# A nanobody interface with thioredoxin domain-containing protein 17

A loop tryptophan, lying near a proline–isoleucine pair and a helix rich in charged residues, distinguished the site studied on thioredoxin domain-containing protein 17 from Hymenoptera.

Target sequence: MVRCLRLQGYENFLKYVDDLETAESVYILYTGTKLPDTGKSWCPDCVEADPFIEQGFEAAPEETQLIIVEVGDRSFWKDRNCPFRTNPITRLKVLPTLIKWNTEKRLEGDQLLKPELIDMLITEDD

Starting nanobody: DVQLVESGGGLVQPGGSLRLSCAASESISGINLLAWYRQGPGEQRELVAVIFAGGAANYADSVKGRFTISRDNAKNMVYLLMSNLRPEDTAVYYCNRGEYHPWGQGTQVTVSS

The two are predicted to dock like this:
């Protein structure tokens, strides 16, 4: 079973990854924060991608960890000074973005609607 | 906690190059993220380059194409190769494994004609 953890905001993301062990297979999904009334992200592209991401990680090895980082509300994300956009650790351009931690491999936006790309990211050898 | 000691700073002319070194007191092979930060006069400390355990690196826009971060796990060293230096690169440079760890004394880089 994939270990799944949901984090809120840039500070919690940084604190978490600061303590990560290098031997773990870790993937990070950056997504729009869930709205209280609907339980769904304000980010429609993120909502559309969610089922494909869930399906892709169903088949992942049991040691796999998926960390879901909610970046904040829409106005925070749209700010040019948003730390998720400006900080070199993340340098996000679009939501959703899925990365394999400690690599340059990432899938952005519409790529996350393609099960074959998600499968490749999870199973591809380095 | 691993102690990280910065060195290699100095006075350099615009357009010049420097290589900063960061010596770790213990093995860095298990450390996911190592980074260089800088703090200019009257400014907040900013991250300028990061290198991950897998070798991937990323940079602030202001230094991309001019700075190169690298790590040598066998020697427990992190490096920052700085080229085409500009006066705005003047700062104290710090090596750290994330901003929530203790900071060293840093190494001063001054770019002036």
């Amino acid at each position: 079973m994939v270990r799944c953890l949901r984090l809120q905001g840039y500070e919690n993301f940084l604190k978490y990854v600061d303590d990560l062990e290098t031997a773990e297979s870790v993937y990070i999904l950056y997504t729009g924060t869930k709205l209280p009334d609907t339980g769904k992200s304000w980010c429609p592209d993120c909502v559309e991608a969610d089922p494909f991401i869930e399906q892709g990680f169903e088949a992942a090895p049991e040691e796999t960890q998926l960390i879901i980082v909610e970046v904040g509300d829409r106005s925070f994300w749209k700010d040019r000074n948003c730390p998720f956009r400006t900080n070199p650790i993340t340098r996000l351009k679009v939501l959703p973005t899925l990365i394999k931690w400690n690599t340059e491999k990432r899938l952005e936006g519409d790529q996350l609607l393609k099960p074959e790309l998600i499968d490749m990211l999870i199973t591809e050898d380095d | 906690d691993v102690q990280l000691v910065e060195s290699g700073g100095g006075l350099v002319q615009p357009g010049g190059s420097l290589r900063l070194s960061c010596a770790a007191s213990e093995s860095i092979s298990g450390i996911n993220l190592l980074a260089w930060y800088r703090q200019g006069p009257g400014e907040q400390r900013e991250l300028v380059a990061v290198i991950f355990a897998g070798g991937a690196a990323n940079y602030a826009d202001s230094v991309k194409g001019r700075f190169t971060i690298s790590r040598d796990n066998a020697k427990n060293m992190v490096y920052l190769l700085m080229s085409n230096l500009r006066p705005e690169d003047t700062a104290v440079y710090y090596c750290n494994r994330g901003e929530y760890h203790p900071w060293g004394q840093g190494t001063q880089v001054t770019v002036s004609s």

All structures, and all gains, losses and ties in binding, were computed rather than measured. Each candidate was made from, and compared with, the best design so far, called the reference. Replacements were always in the binder, and numbering ran sequentially along each chain rather than by an antibody scheme.

## The base of CDR3 and the CDR2 face

The first candidate carried lysine in place of Arg97, a CDR3 residue that grazed Asp18 on the target helix. This replacement was predicted to compromise binding. The complex could not be modelled with confidence, and so faint an original contact did not explain the loss.

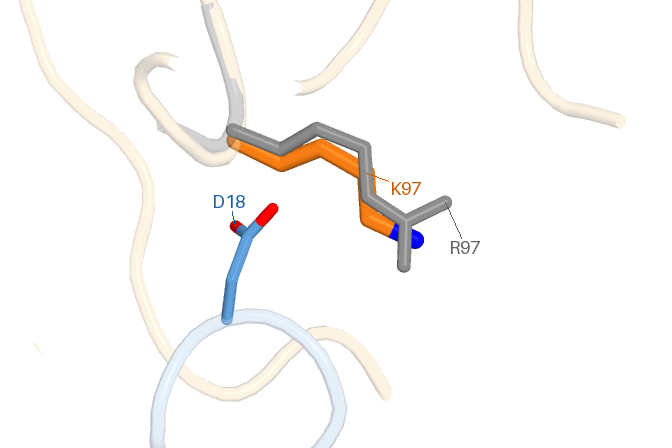
Lysine (orange) in place of Arg97 (gray), with target Asp18 (blue). Throughout, dashed lines are the polar contacts of just the one model drawn; the text counts only contacts that most of the models share.

Alanine was tried in place of Phe52, whose ring in CDR2 rested against target Ile89, Trp101 and Asn102. The computed interaction lost strength against the reference. No reliable pose emerged; a methyl group was probably too small to cover this largely nonpolar patch.

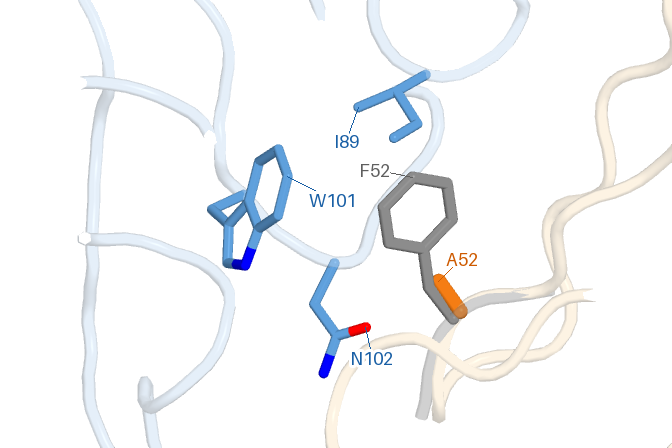
Alanine in place of Phe52, with target Ile89, Trp101 and Asn102.

Nearby, phenylalanine was put in place of Val50, which touched target Pro88 and Ile89. Following this replacement, the nanobody was expected to bind more weakly. Its placement became uncertain, perhaps because the ring could not fit where the compact valine had sat.

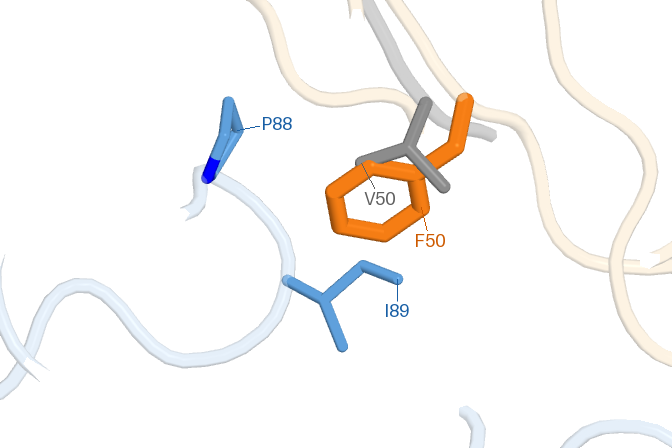
Phenylalanine in place of Val50, with target Pro88 and Ile89.

Asparagine in place of Phe52 was combined with arginine in place of His101. The phenylalanine had covered target Ile89, Trp101 and Asn102, while the CDR3 histidine had hydrogen-bonded to target Asp18. Modelling suggested that the pair would impair binding. No dependable structure resulted; the loss of a nonpolar side chain at position 52 was a plausible cause, although the arginine may have contributed.

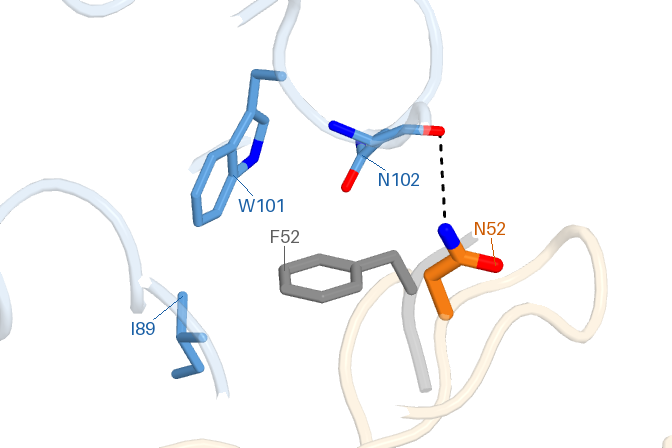
Asparagine in place of Phe52, with target Ile89, Trp101 and Asn102.

Another candidate had glutamine in place of both Val50 and Asn58. The valine had lain against target Pro88 and Ile89, and the asparagine had touched that proline and hydrogen-bonded to its backbone. The predicted interaction was weaker than that of the reference. Its geometry remained unresolved, but either longer, polar side chain could have disturbed the fit around the proline.

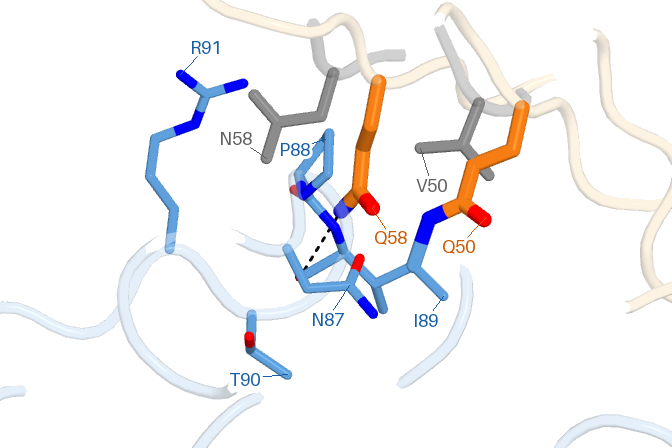
Glutamine in place of Val50 and Asn58, with target residues Asn87 to Arg91.

## The target helix and its neighbouring loops

Serine was introduced in place of Tyr100, which lay along Glu11, Leu14 and Lys15 of the target helix. After this CDR3 replacement, modelled binding weakened. No new contacts could be assigned with confidence, but serine presumably lacked the surface to cover the leucine and the aliphatic stems of its charged neighbours.

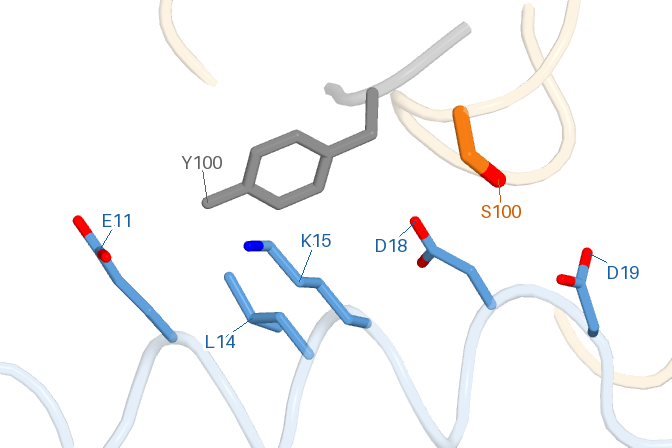
Serine in place of Tyr100, with target Glu11, Leu14 and Lys15.

In CDR1, glutamine was tested in place of Asn32, which touched target Leu20 and Thr22 and hydrogen-bonded to the Leu20 backbone and to Asn102. The change was expected to compromise binding. The model offered no trustworthy pose; the extra methylene may have carried the amide out of register with its partners.

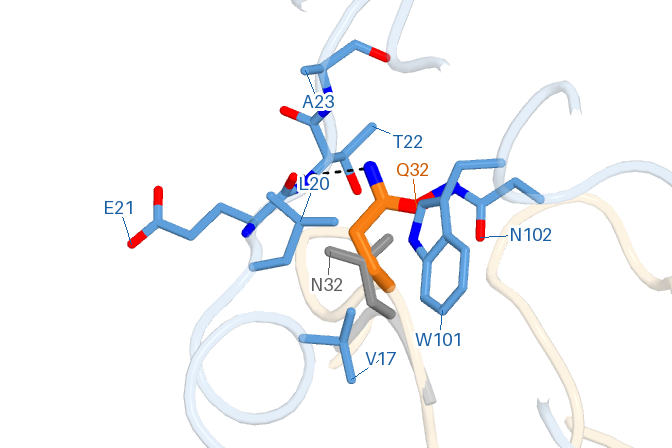
Glutamine in place of Asn32, with target Leu20, Thr22 and Asn102.

Methionine in place of Leu33 came together with leucine in place of Phe52. Both original residues had touched target Ile89, and the phenylalanine also reached Trp101 and Asn102. The computed interaction roughly kept the strength of the reference, which was retained. Met33 contacted target Val17, Asp18 and Ile89, whereas Leu52 held only Trp101 and Asn102. CDR3 gained hydrogen bonds to target Asp18 and Asp19. Leucine may have been an adequate nonpolar substitute, or the added contacts may have offset its cost.

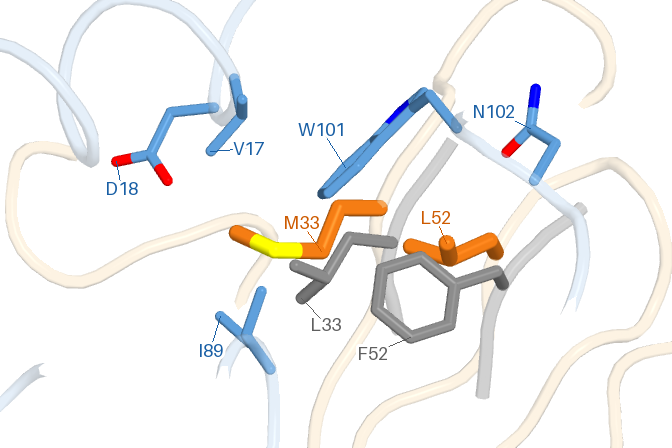
Methionine in place of Leu33 and leucine in place of Phe52, with target Val17, Asp18, Ile89, Trp101 and Asn102.

Serine was then tried in place of Asn32, altering the contact with target Leu20, Thr22 and Asn102. Following this replacement, the nanobody was predicted to bind far more strongly, and it became the reference. Ser32 touched Leu20 and hydrogen-bonded to target Trp101 and Asn102. The binder backbone also formed hydrogen bonds from Gly30 to target Thr22 and from Glu99 and Tyr100 to target Asp18, although Ala56 left target Thr103. A well-placed hydroxyl apparently let both CDR1 and CDR3 settle against the target.

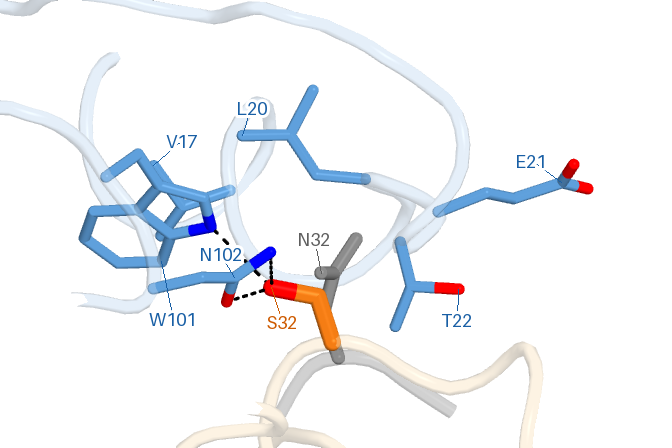
Serine in place of Asn32, with target Leu20, Trp101 and Asn102.

The next candidate had glycine in place of Leu33 and aspartate in place of Tyr100. The leucine had contacted target Ile89 and Trp101; the tyrosine had covered target Leu14 and Lys15, with its backbone bonded to Asp18. These replacements were predicted to compromise binding severely. No credible pose was found. Both removed packing surface, and the aspartate may have been repelled by the helix's acidic residues, but their effects could not be separated.

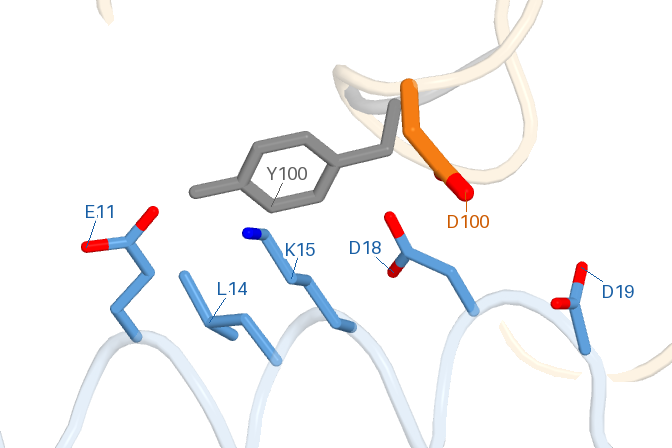
Aspartate in place of Tyr100, overlaid on the earlier pose, with target Leu14, Lys15 and Asp18.

## CDR1 and the rim around target Thr22

Leucine in place of Gly30 was paired with phenylalanine in place of Tyr59. The original residues had made backbone hydrogen bonds to target Thr22 and Arg91, respectively. The modelled interaction was about as strong as before, and the reference stood. Phe59 kept its bond, which needed no hydroxyl, whereas Leu30 lost its own and only brushed target Leu20, Glu21 and Thr22. The binder's Ala56 and His101 also lost contacts. Possibly in compensation, Ser32 gained a backbone bond to target Leu20, and Lys64 no longer lay near the like charge of target Arg91.

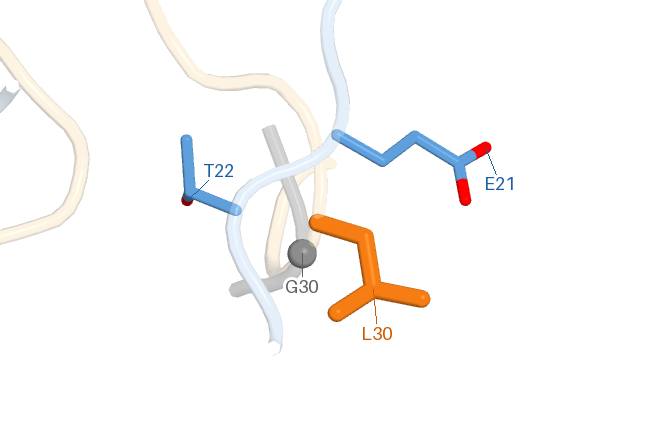
Leucine in place of Gly30, with target Glu21 and Thr22.

Lysine in place of Ser32 was tested alongside proline in place of Arg97. The serine had touched target Leu20 and bonded to Trp101 and Asn102, while the arginine had skimmed target Asp18. After these replacements, predicted binding was much weaker. The nanobody could not be placed reliably. Lysine may have forfeited the hydroxyl's bonds, proline may have distorted CDR3, or both.

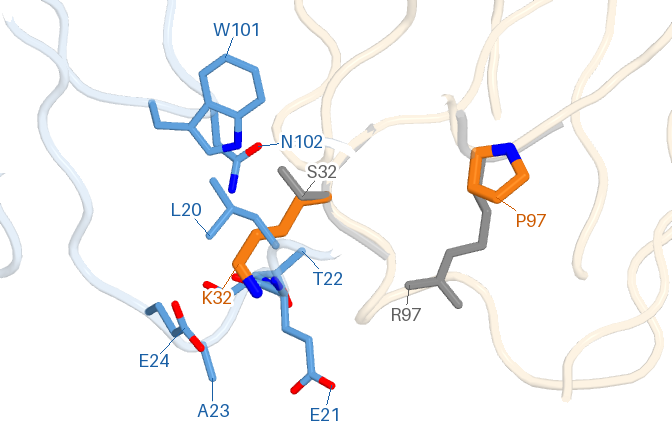
Lysine in place of Ser32 and proline in place of Arg97, overlaid on the earlier pose, with target Leu20, Trp101 and Asn102.

Serine in place of Gly30, the backbone partner of target Thr22, accompanied proline in place of Ala56, which touched target Glu104. The pair was predicted to improve binding and was carried forward. Ser30 preserved the backbone bond, and Pro56 spread across target Asn102, Thr103 and Glu104. Ser32 gained a backbone bond to target Leu20, while Tyr100 lost its bond to target Asp18. Broader packing or stiffer loops could have helped, although neither replacement was tested alone.

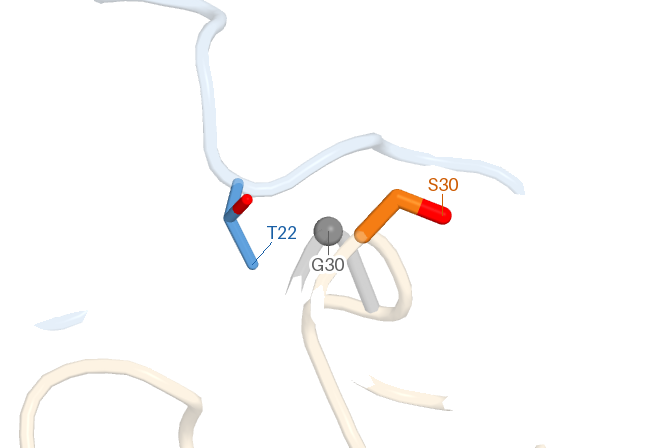
Serine in place of Gly30, with target Thr22.

## From the target helix to the tryptophan loop

Glutamine was put in place of Tyr100, which now rested on target Leu14 and Lys15. The computed interaction lost much of its strength against the reference. Gln100 reached only Lys15, suggesting, in line with the serine and aspartate candidates, that the ring mattered for covering Leu14.

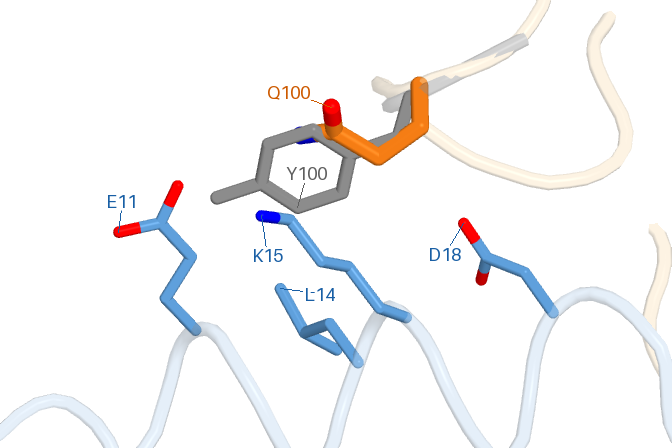
Glutamine in place of Tyr100, with target Leu14 and Lys15.

Tyrosine in place of Leu33, which touched target Ile89 and Trp101, was combined with serine in place of Ala53, which touched target Thr22. Following these replacements, the nanobody was expected to bind more strongly and became the reference. Both positions kept their packing partners. Tyr33 also met target Asp18 and hydrogen-bonded to it, and Ser53 bonded to target Asn102, although Ser32 lost its backbone bond to target Leu20. Adding hydroxyls without sacrificing packing probably helped, but the share of each remained unknown.

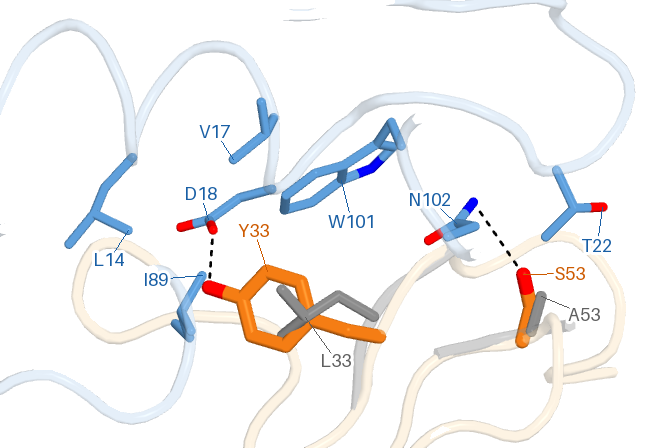
Tyrosine in place of Leu33 and serine in place of Ala53, with target Asp18, Thr22, Ile89, Trp101 and Asn102.

Tyrosine was also tried in place of Ser32, which by then touched target Leu20 and bonded to Trp101. This replacement was predicted to leave binding about unchanged, and it was not adopted. Tyr32 lay against target Leu20, Glu21, Thr22, Trp101 and Asn102 and bonded to the backbones of Glu21 and Glu24. Binder Ser53 and Gly54 gained backbone bonds to target Asn102, but Ser30 lost its bond to target Thr22, and Phe52 left target Ile89. A large residue could therefore fit here, seemingly by trading one set of contacts for another.

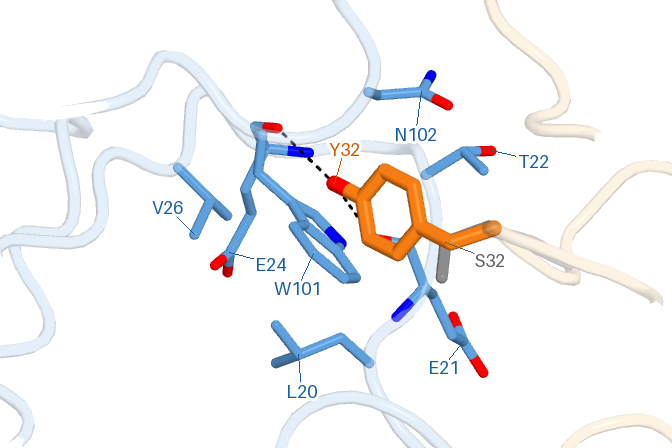
Tyrosine in place of Ser32, with target Leu20, Glu21, Thr22, Glu24, Trp101 and Asn102.

## The interface as a whole

The best design combined Ser30, Ser32, Tyr33, Ser53 and Pro56. Its interface was modelled with confidence, and its predicted binding was far stronger than that of the starting nanobody.

Final sequence: DVQLVESGGGLVQPGGSLRLSCAASESISSISYLAWYRQGPGEQRELVAVIFSGGPANYADSVKGRFTISRDNAKNMVYLLMSNLRPEDTAVYYCNRGEYHPWGQGTQVTVSS

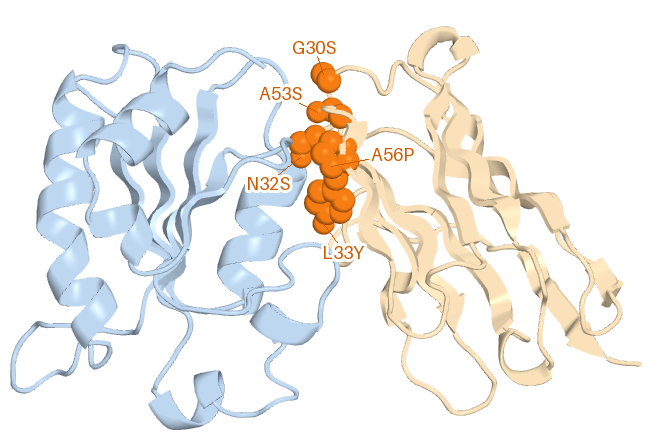
The final complex, with the target in pale blue, the binder in pale orange and the side chains that differ from the start as orange spheres.

The predictions favored a nonpolar centre, with binder Leu47 and a compact Val50 on target Pro88 and Ile89, and a sizeable hydrophobic residue at position 52 against target Trp101. On the helix, they favored the aromatic Tyr100 over target Leu14 and Lys15. Binder Asn58 bonded to the target Pro88 backbone, and Asp61, never varied, formed a salt bridge with target Arg91.

Around this centre, the predictions favored well-placed hydroxyls. Serine at binder position 32 gave the only gain traceable to a single replacement, and tyrosine there did about as well. Tyr33 with Ser53, and Ser30 with Pro56, were supported only as pairs.

The predictions disfavored small or polar non-aromatic residues at position 100, alanine at 52, phenylalanine at 50, glutamine at 32 and lysine at 97. Additional contacts alone did not ensure stronger predicted binding, particularly when they displaced existing ones.